# Mutating a helical minibinder against TonB

The starting design is an 86-residue minibinder that lies with its second and third helices against TonB, an energy transducer from Acinetobacter baumannii. Binding has not been measured, and all structures and outcomes here are computed predictions.

Target sequence: PAMQQEYSKAQSTQVEHDDVVQVSSVDVLSFGGLDYDDRELKQQNRLVELRIRINEKGQPINIQLRQSSGIQSLDERVIQAARKSRFKPHKINGRAVTIVVDFPVQLKLNRGR

Starting binder: SEEKRRWKEEAMGMMRELQKMKNRAKELLKKLGSEEIKDLIEIISIQFNNLKALLKSEEDKSPLVEQAKSSFRSIVEFFEEVMESQ

Predicted starting complex, target first:
Amino acid sequence: PAMQQEYSKAQSTQVEHDDVVQVSSVDVLSFGGLDYDDRELKQQNRLVELRIRINEKGQPINIQLRQSSGIQSLDERVIQAARKSRFKPHKINGRAVTIVVDFPVQLKLNRGR
Amino acid sequence: SEEKRRWKEEAMGMMRELQKMKNRAKELLKKLGSEEIKDLIEIISIQFNNLKALLKSEEDKSPLVEQAKSSFRSIVEFFEEVMESQ
């Protein structure tokens, strides 16, 4: 689908909800510390999908859980990591704007172990 | 293993570069008081701690390692942009 486009290229065509722009991807400058081991994953890869509202400075200001990993403690840990994360400010015509992005976080087993 | 040793050397190199960037940013913060520089210092600190945590991991490969490398490159670019804008 069109949502698999590159991180750095945004589909910024219309301001949604007055001043908010929905984009397909965002450059991550730092993602907060996320630490887990395979035992916590209970033998399967996990996916958490967040909807993140990111201000003009690249700071997350609202995080909604869109898809749970199936494990509440992992979901909370991912949310806390996202809260501490920083993203590259998104600009339209040189002006930084607030955006919303659906942000997948994949937690993988180490298959070699 | 050689893979683990190479990752360790690479991560430590990135951490050294992040520390250098942070020190430079702190010196400019004293002179300019810029909120943008404060924000940059925080971003660098987060990434430094991420790399430190990954070095403690027993596992050799993960999406977190790849994300950390990508974020490091993005931080270098962003650092240069911020410094040029001052």

The binder's Ile43, Ile75 and Phe78 gather around TonB's Leu29, while its Asn50 and Ser71 hydrogen-bond to the backbone of the same loop. Binder Glu42 and Glu81 form salt bridges with target Arg86 and Lys88, respectively. Each round mutates the best design so far and is compared with it.

## Round 1: E59P and E81Y

Problem: What do E59P, in a binder loop, and E81Y, in helix 3, do together?

Solution: The pair is far inferior by the score and is dropped. Binder Glu59 only grazes target Asn110, but Glu81 pairs with target Lys88, a charge tyrosine cannot balance. The mutant has no reliable pose, and either mutation could be responsible.

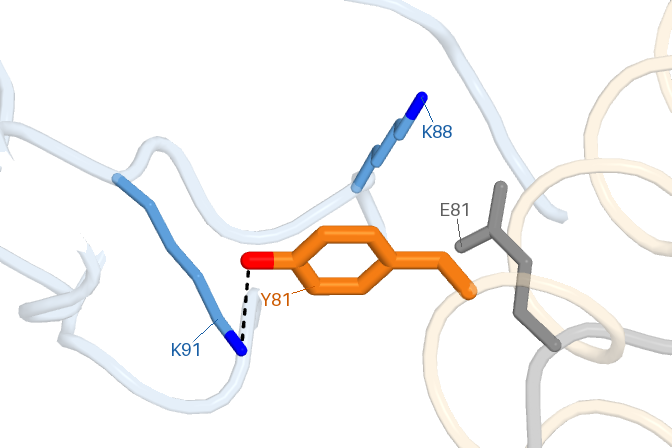
Binder E81Y near target Lys88 and Lys91, with the old side chain gray, the new one orange and target residues blue. The close-ups each come from a single predicted structure, whose polar contacts are dashed; the description keeps to bonds found in a majority of the models.

## Round 2: D39E and E81Y

Problem: How does E81Y fare with D39E, in helix 2?

Solution: By the score this design is far inferior, so it is discarded. Binder Asp39 just brushes target Lys57, and glutamate keeps its charge. No dependable pose emerges, and the shared loss of the binder's Glu81 is the likelier cause.

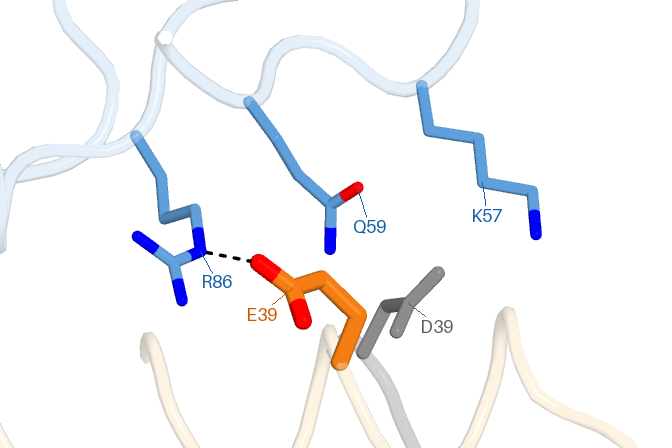
Binder D39E beside target Lys57, Gln59 and Arg86.

## Round 3: D39R, E42F and S71N

Problem: What follows from combining D39R, E42F and S71N?

Solution: The trio is far inferior by the score and is not kept. It puts a positive charge near target Lys57, removes the acid paired with target Arg86, and enlarges the serine bonded to target Val28. The pose becomes uncertain, and the three effects cannot be separated.

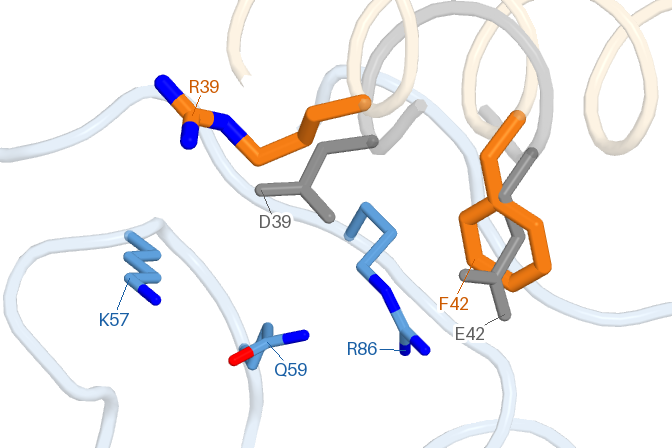
Binder D39R and E42F with target Lys57, Gln59 and Arg86.

## Round 4: F78L

Problem: How does F78L, in helix 3, compare?

Solution: Leucine is inferior by the score, so phenylalanine stays. Binder Phe78 rests on target Leu29 and Pro89, whereas leucine reaches only Leu29. A ring seems better able to span both.

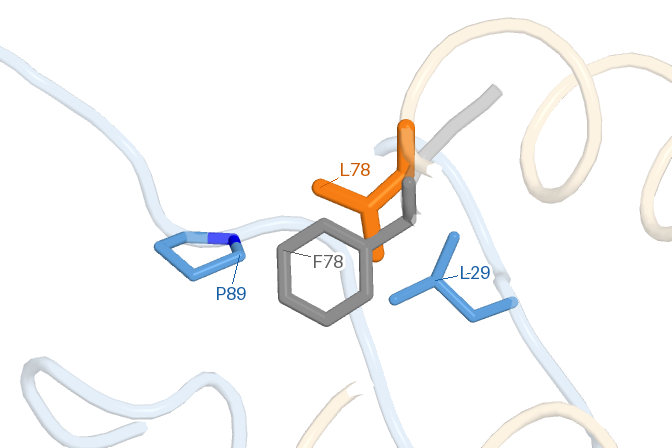
Binder F78L with target Leu29 and Pro89.

## Round 5: K61R and F78Y

Problem: What happens with K61R, in the loop, plus F78Y?

Solution: Superior by the score, this becomes the best design so far. Binder Lys61 hardly reaches target Asn110, but arginine forms a salt bridge with target Asp35, lies against target Tyr36 and hydrogen-bonds to its backbone. Binder Tyr78 keeps the ring's contacts and adds target Lys88. Either mutation may supply the gain.

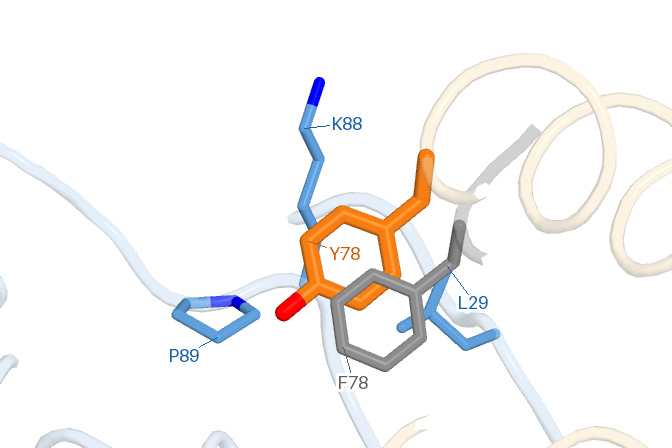
Binder F78Y with target Leu29, Lys88 and Pro89.

## Round 6: E81R

Problem: What is the effect of E81R alone?

Solution: The mutant is far inferior by the score and is rejected. A positive side chain replaces the acid paired with target Lys88, and no trustworthy pose remains. Attraction has probably turned into repulsion.

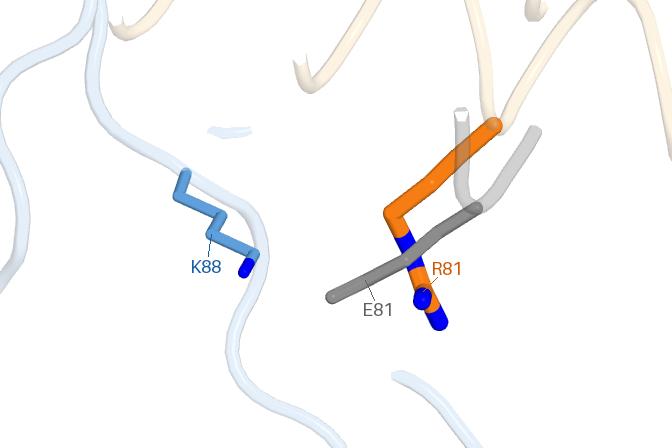
Binder E81R with target Lys88.

## Round 7: E77Y

Problem: Does E77Y, in helix 3, make a difference?

Solution: It is about level by the score and is not adopted. Binder Glu77 sits near the like charge of target Asp27, while tyrosine finds no lasting contact. Any repulsion there appears to cost little.

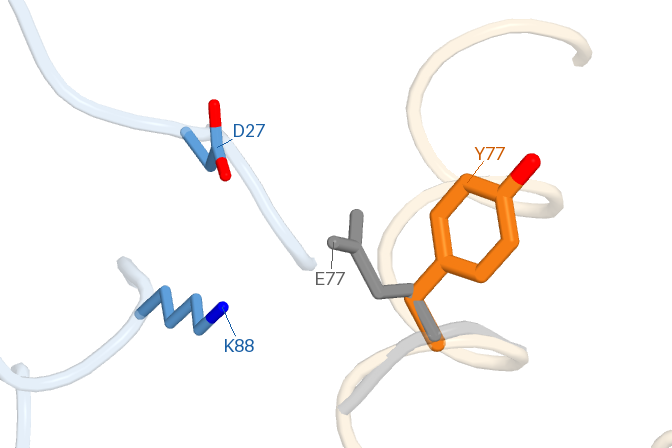
Binder E77Y with target Asp27 and Lys88.

## Round 8: Q67M

Problem: Where does Q67M, also in helix 3, leave the design?

Solution: The two are comparable by the score, and glutamine stays. Both side chains lie against target Phe31, so the less polar methionine apparently adds little.

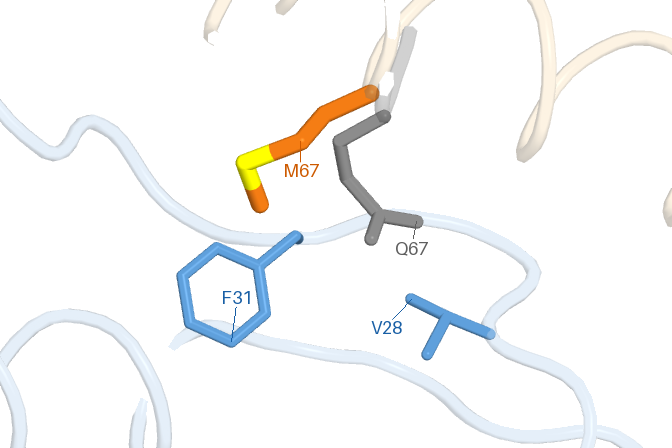
Binder Q67M with target Val28 and Phe31.

## Round 9: E36S and E81K

Problem: What comes of pairing E36S with E81K?

Solution: By the score, the result is far inferior and is set aside. Binder Glu36 and Glu81 bridge to target Lys91 and Lys88, respectively. With both acids gone, no convincing pose is found. This fits round 6, though E36S may contribute.

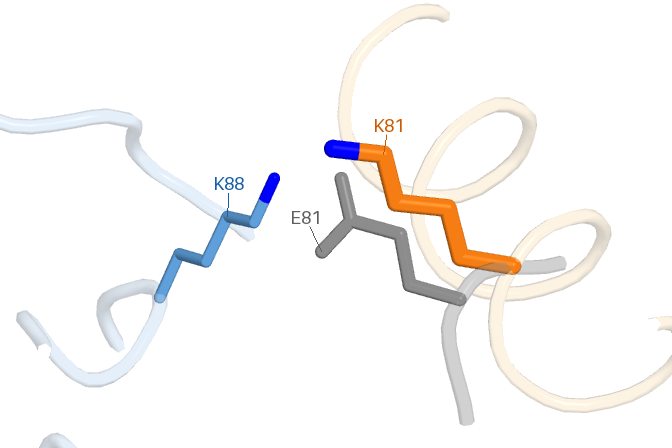
Binder E81K with target Lys88.

## Round 10: E35F

Problem: How does the design respond to E35F, in helix 2?

Solution: Phenylalanine is far inferior by the score, so glutamate remains. Binder Glu35 only skims target Lys57, and the ring makes no stable contact. Losing a charge attraction may matter, but the contacts do not explain so large a drop.

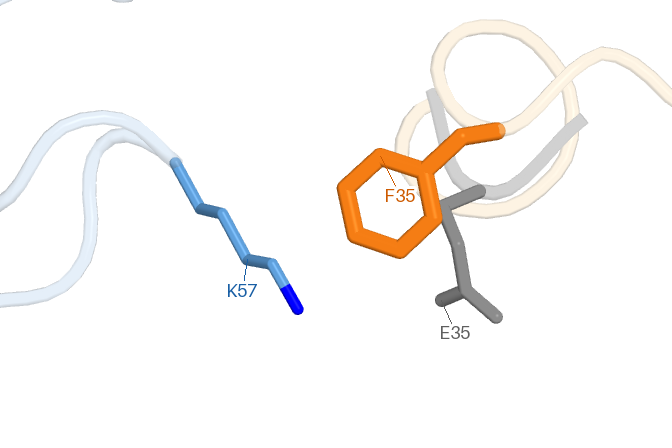
Binder E35F with target Lys57.

## Round 11: S71G

Problem: What does S71G do in helix 3?

Solution: Glycine is superior by the score and is carried forward. It gives up serine's hydrogen bond to the backbone of target Val28, only brushing Val28 and Leu29. The pose shifts, bringing binder Pro63 onto target Tyr36 and binder Leu64 onto target Gly33 and Asp35. Removing the side chain may let the helix settle more favorably.

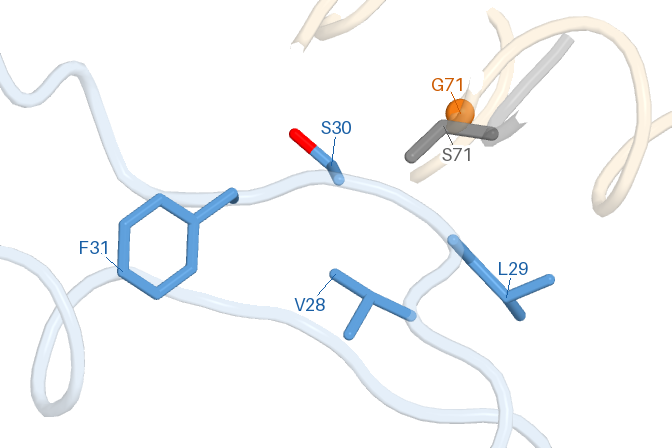
Binder S71G with target Val28, Leu29, Ser30 and Phe31.

## Round 12: K4R and I75L

Problem: How do K4R, in helix 1, and I75L, in helix 3, perform?

Solution: They are inferior by the score, and neither is kept. Binder position 4 has no persistent target contact either way, and Leu75 meets target Leu29 as isoleucine does. Packing by binder Pro63, Leu64 and Gln67 is partly lost, perhaps through leucine's different shape, though neither mutation is isolated.

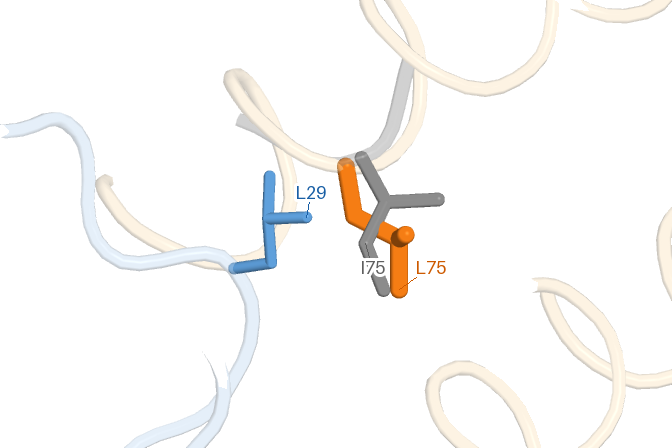
Binder I75L with target Leu29.

## Round 13: G71D

Problem: What changes with G71D?

Solution: By the score, aspartate is inferior, and glycine stays. It presses on target Leu29 and Ser30 and hydrogen-bonds to the backbone of target Phe31. However, the pose moves and loses the contacts with target Tyr36 and Gly33 gained in round 11. Space here seems worth more than a hydrogen bond.

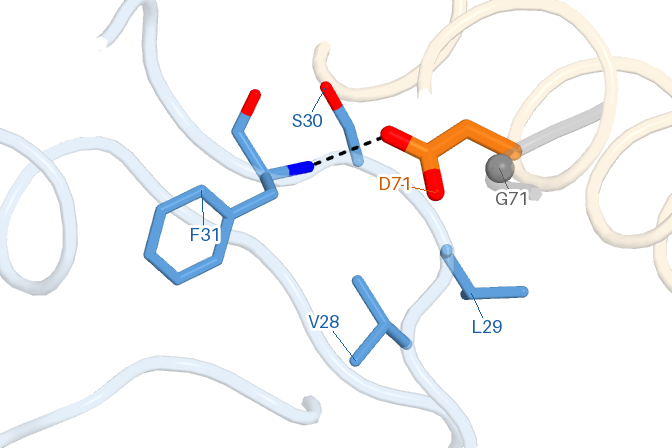
Binder G71D with target Val28, Leu29, Ser30 and Phe31.

## Round 14: W7R, I46L and D60V

Problem: What is the joint effect of W7R, I46L and D60V?

Solution: The combination is superior by the score, and all three are retained. Unlike tryptophan, binder Arg7 in helix 1 holds on to the target, donating hydrogen bonds to the backbone of Arg111 and Gly112. Binder position 46 goes from grazing target Ser30 to lying against target Arg86, while position 60 still lacks a regular contact. The pose also shifts, and no single mutation can be credited.

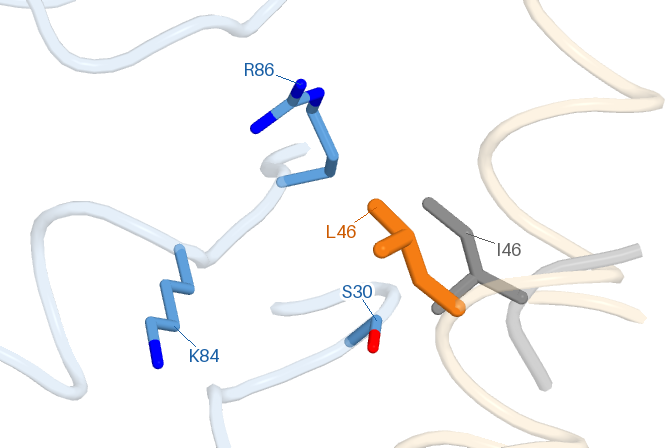
Binder I46L with target Ser30, Lys84 and Arg86.

## Round 15: I43D

Problem: How does I43D, in helix 2, turn out?

Solution: It is far inferior by the score and is abandoned. Binder Ile43 nestles against target Leu29 and Arg86, but aspartate keeps only Leu29. The pose shifts and binder Glu42 loses its salt bridge. Despite the nearby arginine, this spot seems to need a nonpolar side chain.

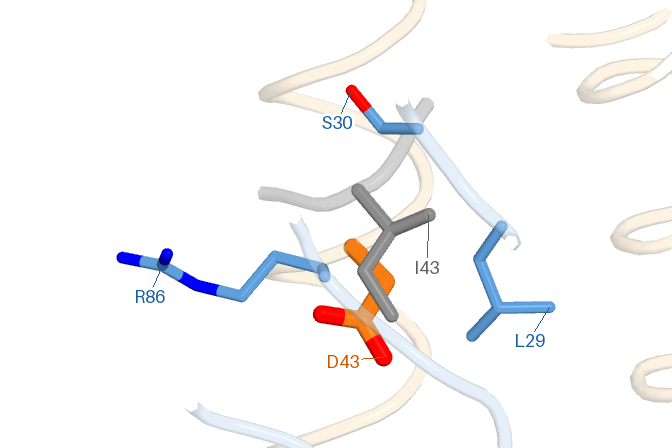
Binder I43D with target Leu29, Ser30 and Arg86.

## Round 16: E35D and E59L

Problem: What results from E35D with E59L?

Solution: Inferior by the score, the pair is left behind. Binder Glu35 now forms a salt bridge with target Lys57, which aspartate loses, probably because it is shorter. Binder Leu59 also gives up faint contacts with target Asp37 and Asn110, so the cause may be shared.

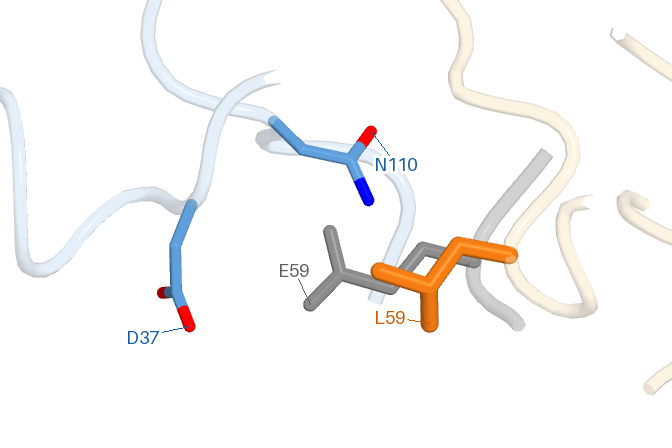
Binder E59L with target Asp37 and Asn110.

## Round 17: E59R and E81D

Problem: How do E59R and E81D compare?

Solution: This design is inferior by the score and is not taken up. Binder Arg59 only brushes target Tyr36 and Asp37, and binder Asp81 preserves the bridge to target Lys88. The contacts leave the decline unexplained.

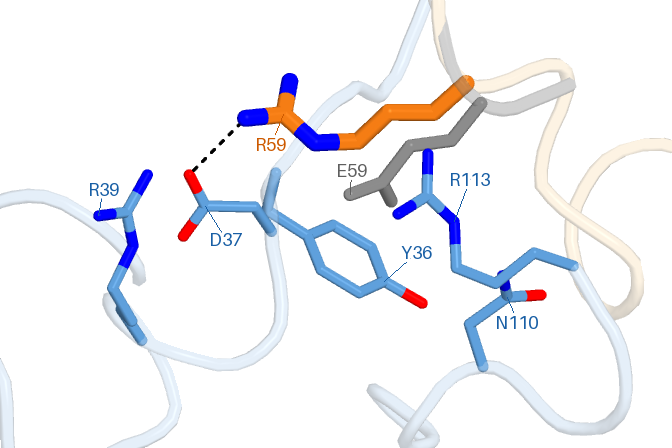
Binder E59R with target Tyr36, Asp37, Arg39, Asn110 and Arg113.

## Round 18: E42K and Q67E

Problem: What do E42K and Q67E bring?

Solution: The pair is roughly equal by the score, so the best design so far stands. Binder Lys42 loses the salt bridge with target Arg86, and binder Glu67 loosens the contact with target Phe31. Both interactions seem dispensable here, unless the effects offset each other.

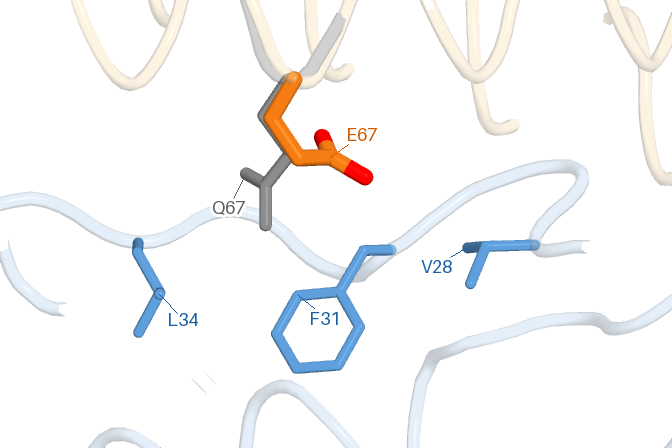
Binder Q67E with target Val28, Phe31 and Leu34.

## Round 19: N50L

Problem: What is the outcome of N50L, in helix 2?

Solution: By the score, leucine is far inferior, and asparagine is kept. Binder Asn50 hydrogen-bonds to target Ser30 and the Phe31 backbone and rests on Gly32. Leucine cannot form those bonds and scarcely meets the loop, while binder Arg61 loses several contacts. The exposed loop likely needs a polar partner.

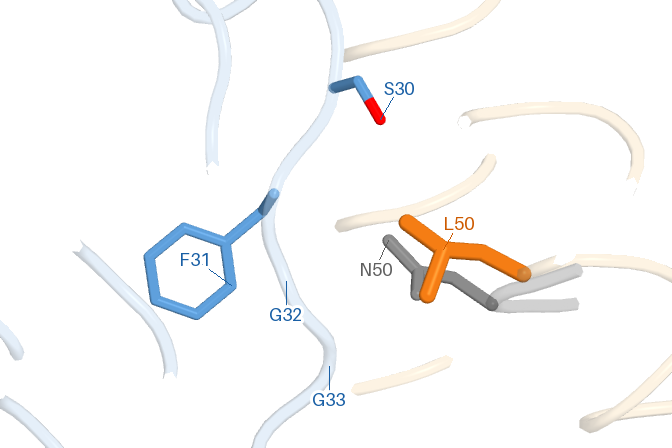
Binder N50L with target Ser30, Phe31, Gly32 and Gly33.

## What TonB wants from a binder

The best design overall comes from round 14 and carries W7R, I46L, D60V, K61R, S71G and F78Y. It is far superior to the start by the score, with a confidently predicted interface.

Final binder: SEEKRRRKEEAMGMMRELQKMKNRAKELLKKLGSEEIKDLIEIISLQFNNLKALLKSEEVRSPLVEQAKSGFRSIVEYFEEVMESQ

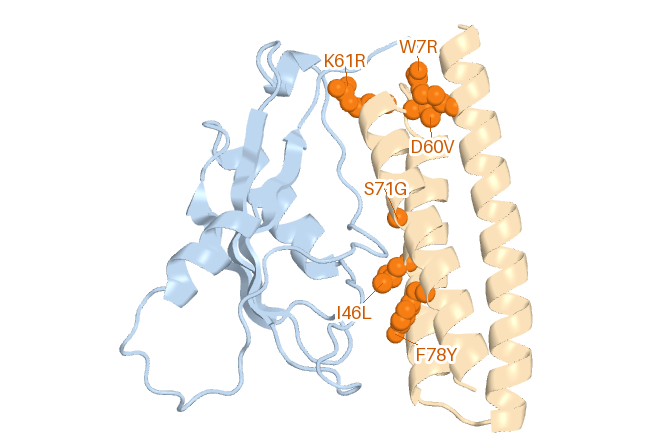
The final complex, with the target pale blue, the binder pale orange and the side chains that differ from the start as orange spheres.

The predictions favor nonpolar packing around target Leu29, from binder Ile43, Ile75 and an aromatic ring at 78 that also reaches target Pro89. Along that target loop, they favor a hydrogen-bonding asparagine at binder position 50 and glycine at 71. Glutamates at binder positions 81 and 35 suit target Lys88 and Lys57. Binder Arg7 and Arg61 add backbone hydrogen bonds, and Arg61 pairs with target Asp38, though neither is tested alone.

The changes to avoid, according to the predictions, are a positive charge at binder position 81, an acid at 43 or 71, leucine at 50 or 78, and phenylalanine at 35. Binder positions 67 and 77 appear more forgiving.